Scientist: The surface this 80-residue minibinder covers on gamma-aminobutyric acid receptor-associated protein spans a strand edge and neighboring helices, with hydrophobic patches bordered by lysines and arginines.

The target is: MKWAYKDENPFERRLAEGKKIRNKYPDRIPVIVEKHPTSRLKDLDKKKYLVPSDLTVGQFYFLIRKRIQLRPEESLFFFVNNVIPQTMTTMGQLYRDHFEEDLFLYIAYNDESVYGS

The starting binder is: MTAEELAEITVELIEKALSLEDLDDDEDIDDFRAYYANKIRPKLEEAEKQAKKEAEKGKGSPEVESDIKMIKAILKLIEQ

Predicted starting complex, target first:
């Protein structure tokens, strides 16, 4: 996955912001959300979010589906470290297991169930 | 109409209430969220009222009812 957020923001900047957010809002989860480059889905205008720790993957699916205006028959898959997370998993659980060195959680979305094809 | 209103509410949640990109360094995320939650809540309550009226007339939509429940649950998490 090639992340636009990482290309546009040097590591030191991302880490400094991640530290500030985690110190100020320890019960919130900083998340970067980007479309997989090969996906035909709509891009998001905004990439950086702060979500409640108890927000589930299923609830976040609902938000993204509505934001990118997916029809009911259209597929959406999230990938965290190349793995599709379970619907009942919370953002807090994903963060504890998958936060990156800049202290952000990275979520890719795609219309296909195979990461990196 | 109600489906369109729910779509607008959902966009406001993800793009305003949950976004970090519009938050200035001296702003408190909890104040920012309270502002948008107070803006969203009356719209959601009106959409729920309209959906209930349609259901009483036999014109209810299970999809709309499900979306309302989901949005209410998300809004409650944001307000914590």
């Amino acid at each position: 996955m090639k992340w636009a957020y990482k290309d546009e923001n040097p590591f030191e900047r991302r880490l400094a912001e991640g530290k500030k957010i985690r110190n100020k809002y320890p019960d919130r989860i900083p998340v970067i959300v980007e479309k997989h480059p090969t996906s035909r889905l709509k891009d998001l205008d905004k990439k950086k979010y702060l979500v409640p720790s108890d927000l589930t993957v299923g609830q976040f699916y609902f938000l993204i589906r509505k934001r990118i205006q997916l029809r009911p028959e259209e597929s959406l898959f999230f990938f965290v470290n190349n793995v599709i997370p379970q619907t009942m998993t919370t953002m807090g659980q994903l963060y504890r297991d998958h936060f990156e060195e800049d202290l952000f959680l990275y979520i890719a979305y795609n219309d296909e169930s195979v990461y990196g094809s | 109409m109600t489906a369109e209103e729910l779509a607008e509410i959902t966009v406001e949640l993800i793009e305003k209430a949950l976004s970090l990109e519009d938050l200035d360094d001296d702003e408190d995320i909890d104040d920012f969220r309270a502002y948008y939650a107070n803006k969203i809540r009356p719209k959601l309550e009106e959409a729920e009222k309209q959906a209930k009226k349609e259901a009483e007339k036999g014109k209810g939509s299970p999809e709309v009812e499900s979306d309302i429940k989901m949005i209410k649950a998300i809004l409650k998490l944001i307000e914590q």

Colleague: Every structure and binding effect here is a computed prediction, not a measurement.

Scientist: How does I71Q stack up against the starting design?

Colleague: Ahead on predicted binding, so it carries forward. Both side chains rest against target F62 from helix 3. Helix 1 contacts shift: binder E15 gains a hydrogen bond to target Y49, while binder T10 and L13 leave target L63. The benefit may be indirect.

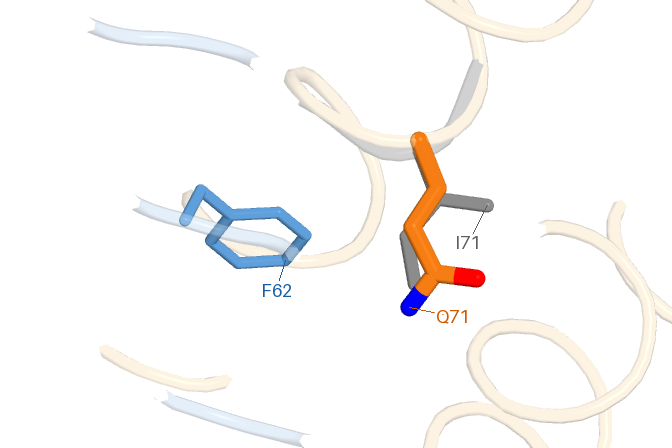
I71Q beside target F62, with the old side chain gray, the new one orange and target residues blue. Each close-up shows one of several predicted models, with close polar atoms joined by dashes; a bond that most other predictions lack is treated as absent in the text.

Scientist: Is E27D/I29R worse at binding than the best design so far?

Colleague: No, they're predicted to be comparable, and ties aren't kept. Binder loop residue 27 stops grazing target K24 and Y25, and helix 2 residue 29 leaves target Y25 and L50. Those contacts seem dispensable.

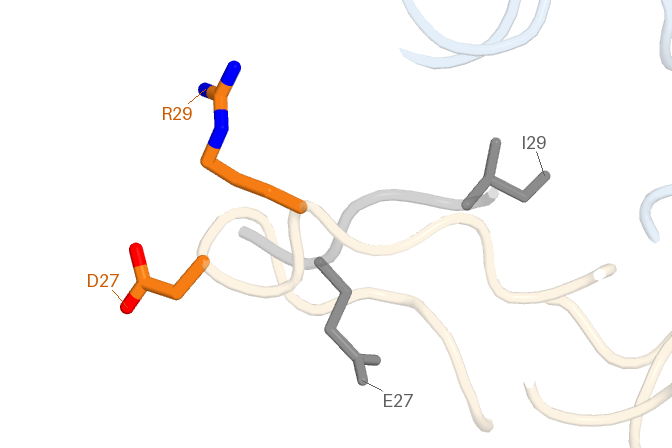
E27D/I29R, with the old binder laid onto the new pose.

Scientist: Does E12D reduce affinity?

Colleague: No, predicted affinity stays about the same. In helix 1, the shorter aspartate turns a packing contact with target R67 into a salt bridge, while binder D25 loses one with target K20.

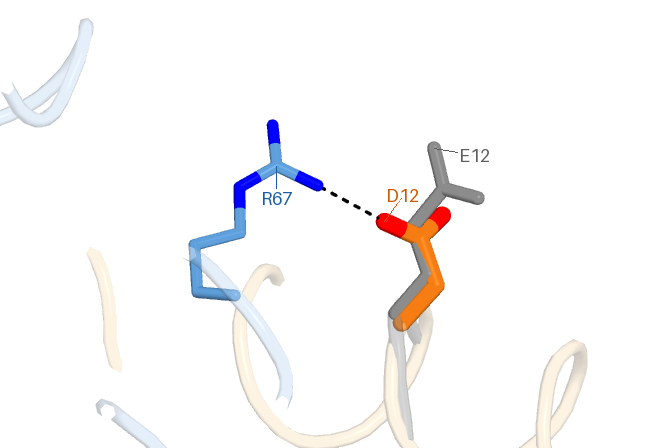
E12D with target R67.

Scientist: Does E8Q weaken the interaction?

Colleague: No, the modelled interaction is essentially unaffected. This helix 1 glutamate has no lasting contact, and glutamine only brushes target K66.

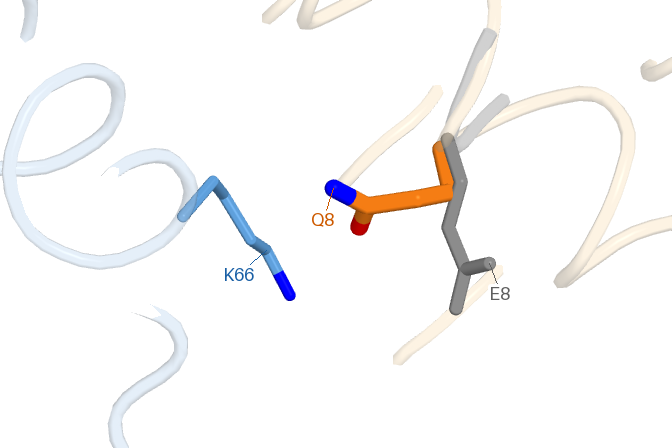
E8Q near target K66.

Scientist: Is the D25P mutant a stronger or weaker binder?

Colleague: Neither, it's predicted to be on par. Proline removes the binder loop's salt bridge to target K20, suggesting that pair adds little.

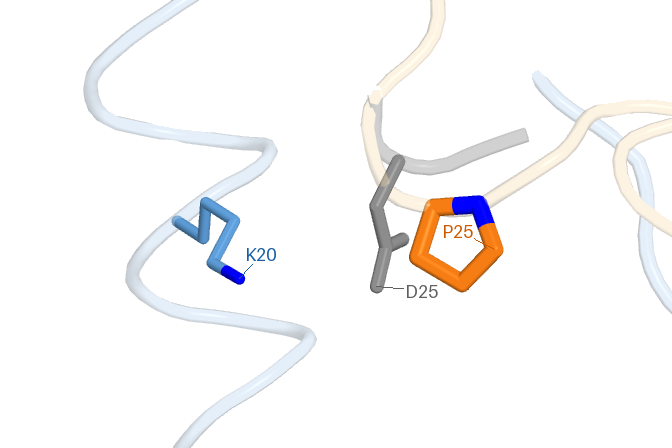
D25P with target K20.

Scientist: Does M70Q tighten or loosen the modelled complex?

Colleague: Neither. Methionine in helix 3 lies against target Q59 and F62. The more polar glutamine keeps only F62, which apparently suffices.

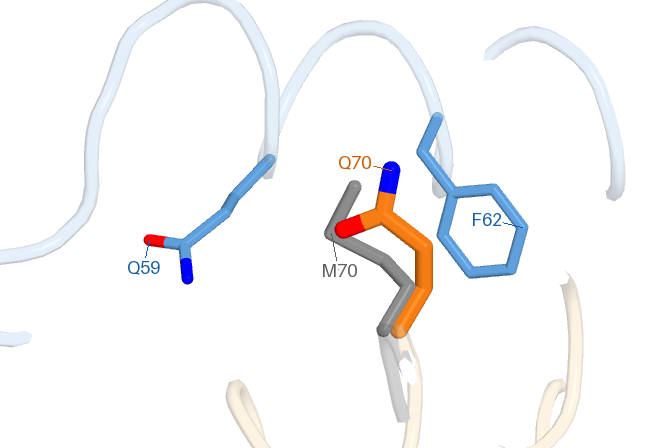
M70Q beside target Q59 and F62.

Scientist: How does L18Y compare with the best design so far?

Colleague: Far behind in predicted binding. This leucine ends helix 1, making a backbone hydrogen bond to target L50 and nestling against V51 and P52. Tyrosine keeps all that and reaches target L63, but binder I74 loses target L55. The larger ring may disturb the neighboring packing.

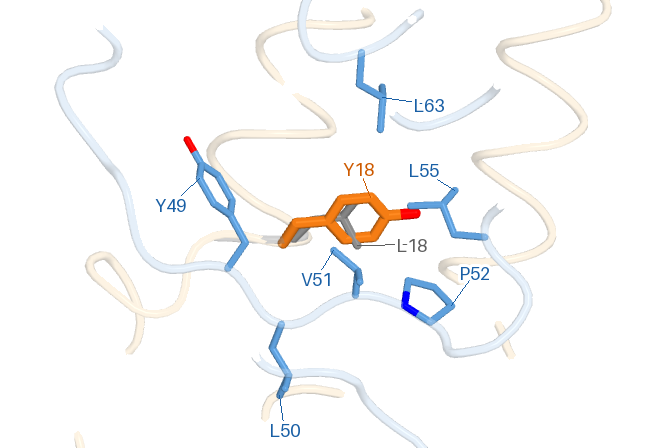
L18Y among target Y49, L50, V51, P52, L55 and L63.

Scientist: Is D67I worse at binding?

Colleague: Yes, it's predicted to be worse. In helix 3, isoleucine still touches target F62 but cannot form aspartate's salt bridge to target K66, a plausible source of the loss.

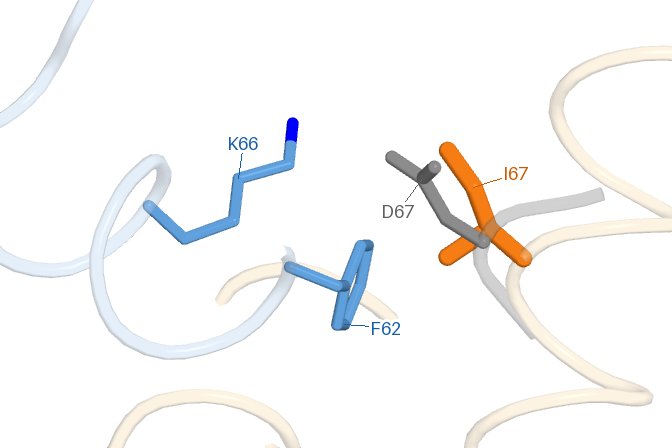
D67I with target F62 and K66.

Scientist: Does L18I reduce affinity?

Colleague: No, computed affinity holds. Isoleucine retains the backbone bond to target L50 and the contact with V51, exchanging target P52 for Y49. An aliphatic side chain of the same size seems to fit.

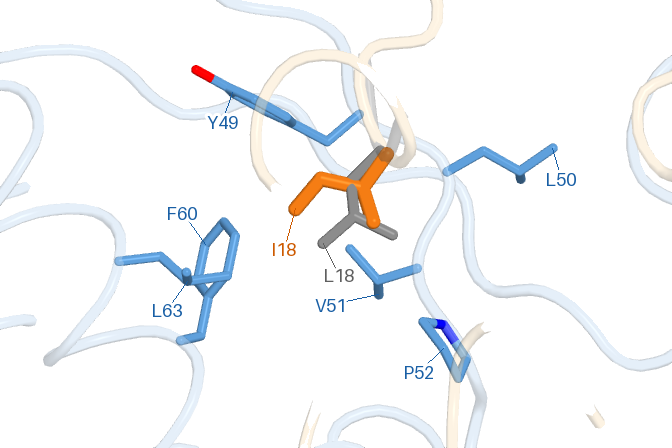
L18I among target Y49, L50, V51, P52, F60 and L63.

Scientist: Does E12K weaken the interaction?

Colleague: No, the prediction hardly moves. Lysine gives up glutamate's contact with target R67, so a negative charge looks unnecessary here in this design.

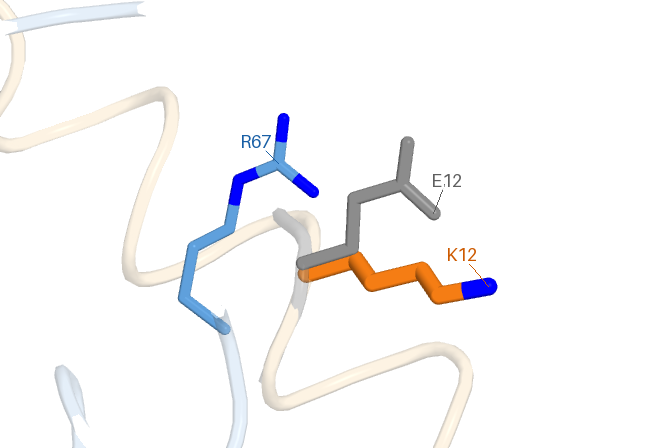
E12K with target R67.

Scientist: Is the D22R/Q71Y mutant stronger or weaker?

Colleague: Much weaker in the prediction. Beforehand, binder loop residue D22 pairs with target K46, and binder Q71 touches target F62. The mutant can't be placed reliably, so its contacts are unknown. Arginine might repel K46, but either change could be responsible.

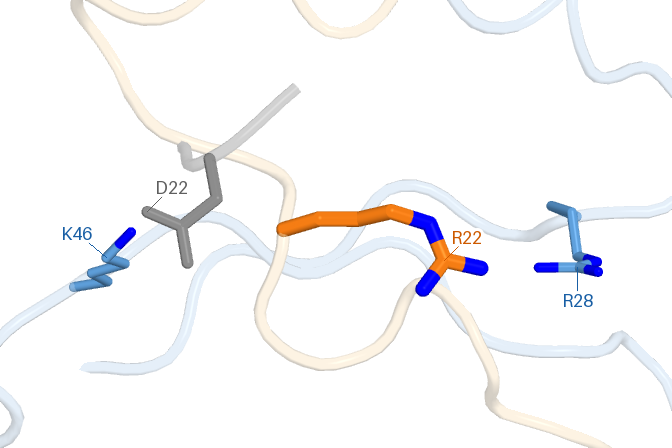
D22R with target R28 and K46.

Scientist: Does E21D tighten or loosen the modelled complex?

Colleague: Neither. The shorter loop residue still lies against target K46 and K48 and hydrogen-bonds to the backbone of K47 and K48. It adds a backbone-to-backbone bond with target K48, without evident benefit.

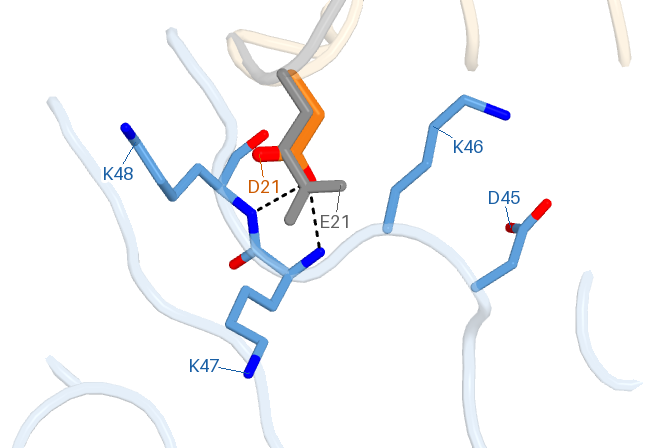
E21D alongside target D45, K46, K47 and K48.

Scientist: How does L23I stack up?

Colleague: Roughly level on predicted binding. This loop leucine only skims target Y25, so there is probably little to lose when isoleucine drops that contact.

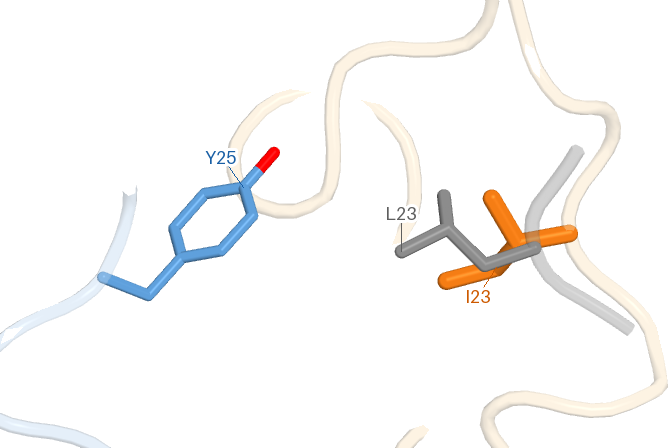
L23I near target Y25.

Scientist: Is L18Q worse at binding?

Colleague: Yes, it's predicted to be far worse, with no dependable binding arrangement. Glutamine would put a polar amide where leucine meets target V51 and P52, and burying it without hydrogen-bond partners is probably costly.

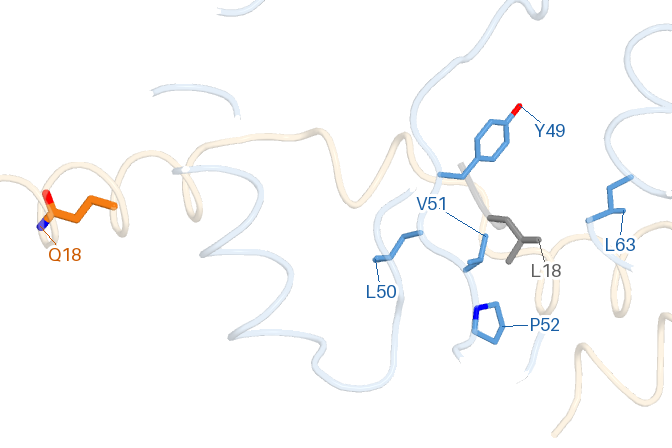
L18Q laid onto the earlier design's pose, with target Y49, L50, V51, P52 and L63.

Scientist: Does E15M reduce affinity?

Colleague: No, it raises predicted affinity, and it joins I71Q. This helix 1 glutamate hydrogen-bonds to target Y49 and pairs with R67, but sits near the target's negative D45. Methionine gives up those polar bonds, stays against Y49 and R67, and adds target L63. Less repulsion and more hydrophobic contact likely outweigh the loss.

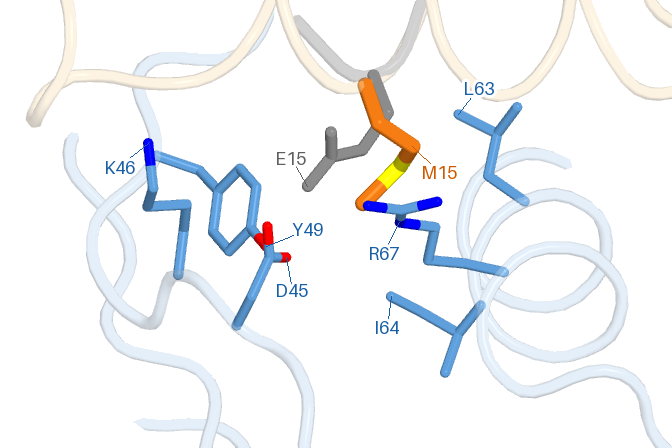
E15M among target D45, K46, Y49, L63, I64 and R67.

Scientist: Does D67L weaken the interaction?

Colleague: Yes, the modelled interaction weakens. Leucine touches both target F62 and K66, but that apparently doesn't repay the lost salt bridge to K66.

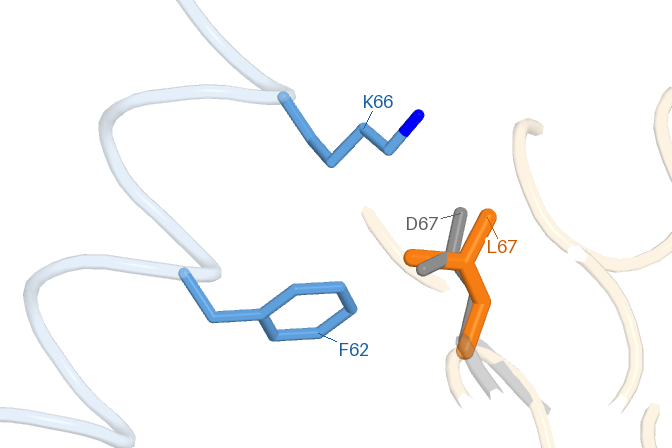
D67L with target F62 and K66.

Scientist: Is the E63R mutant stronger or weaker?

Colleague: Neither, by prediction. Glutamate and arginine both lack a persistent target contact at this helix 3 position, which may be why reversing the charge is tolerated.

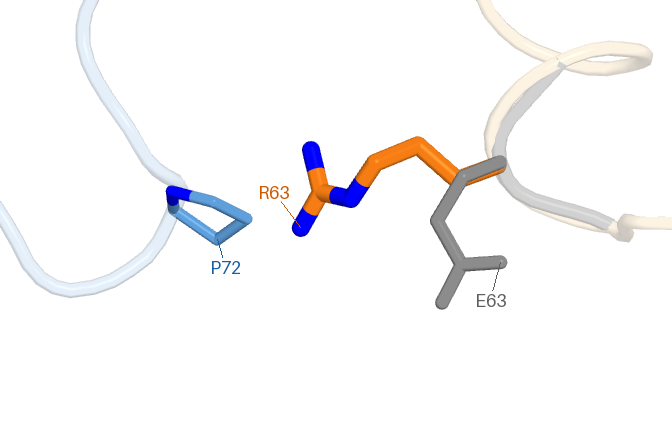
E63R with target P72.

Scientist: Does E27M/D67M tighten or loosen the modelled complex?

Colleague: Neither. Binder M27 just grazes target Y25, and binder M67 meets target F62 and K66 without the salt bridge. That bridge is therefore not indispensable. Flexible methionine may fit better than branched isoleucine or leucine, though E27M could also be compensating.

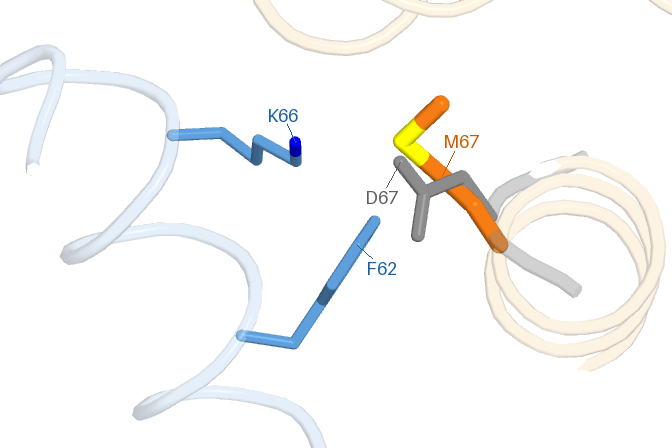
D67M with target F62 and K66.

Scientist: How does E12D/R33I stack up against the best design so far?

Colleague: Ahead on predicted binding, and both changes stay. Binder residue 12 goes from brushing target R67 to forming a salt bridge with it. In helix 2, isoleucine removes a positive charge near target R28 and only lightly touches it, while the backbone of binder I78 gains a hydrogen bond to R28. E12D alone ties in an earlier design, which hints that relieving repulsion matters, but no mutant isolates R33I.

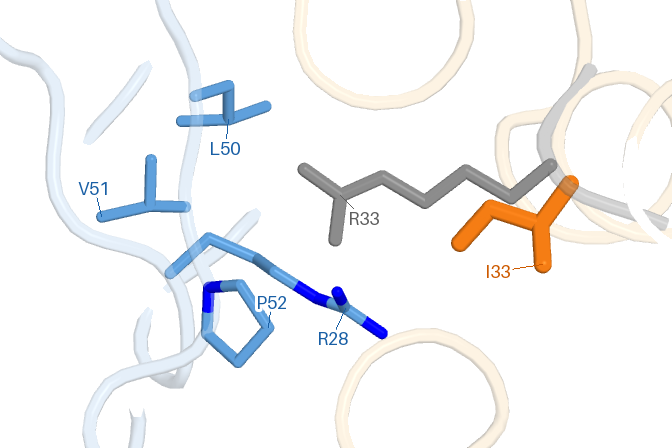
R33I with target R28, L50, V51 and P52.

Scientist: Which design comes out best overall?

Colleague: The one carrying E12D/E15M/R33I/I71Q. It is predicted to bind far better than the start, with a confidently modelled interface.

Its sequence is: MTAEELAEITVDLIMKALSLEDLDDDEDIDDFIAYYANKIRPKLEEAEKQAKKEAEKGKGSPEVESDIKMQKAILKLIEQ

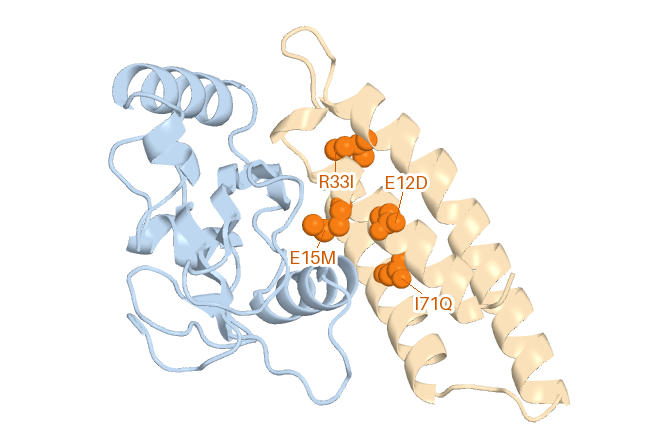
The final complex, with the target pale blue, the binder pale orange and side chains that differ from the start as orange spheres.

Scientist: So what does this target want from a binder?

Colleague: The predictions favor backbone pairing along its strand edge, from binder L18 to target L50 and binder L20 to target K48, surrounded by hydrophobic packing. Binder position 18 suits leucine or isoleucine, and position 15 does better with methionine than glutamate. Binder I14, L20, I74 and L77 supply further nonpolar contacts, though no mutant tests them. Beside target F62, binder position 71 favors glutamine over isoleucine.

Around that core, binder D12, D22 and D67 meet target R67, K46 and K66 respectively. These pairs seem unequal: position 12 tolerates lysine in an earlier design, whereas aspartate at 67 beats both isoleucine and leucine. The predictions argue against a bulky ring or polar amide at 18, branched hydrophobic side chains at 67, and the D22R/Q71Y combination. More tentatively, they favor keeping like charges away from target D45 and R28.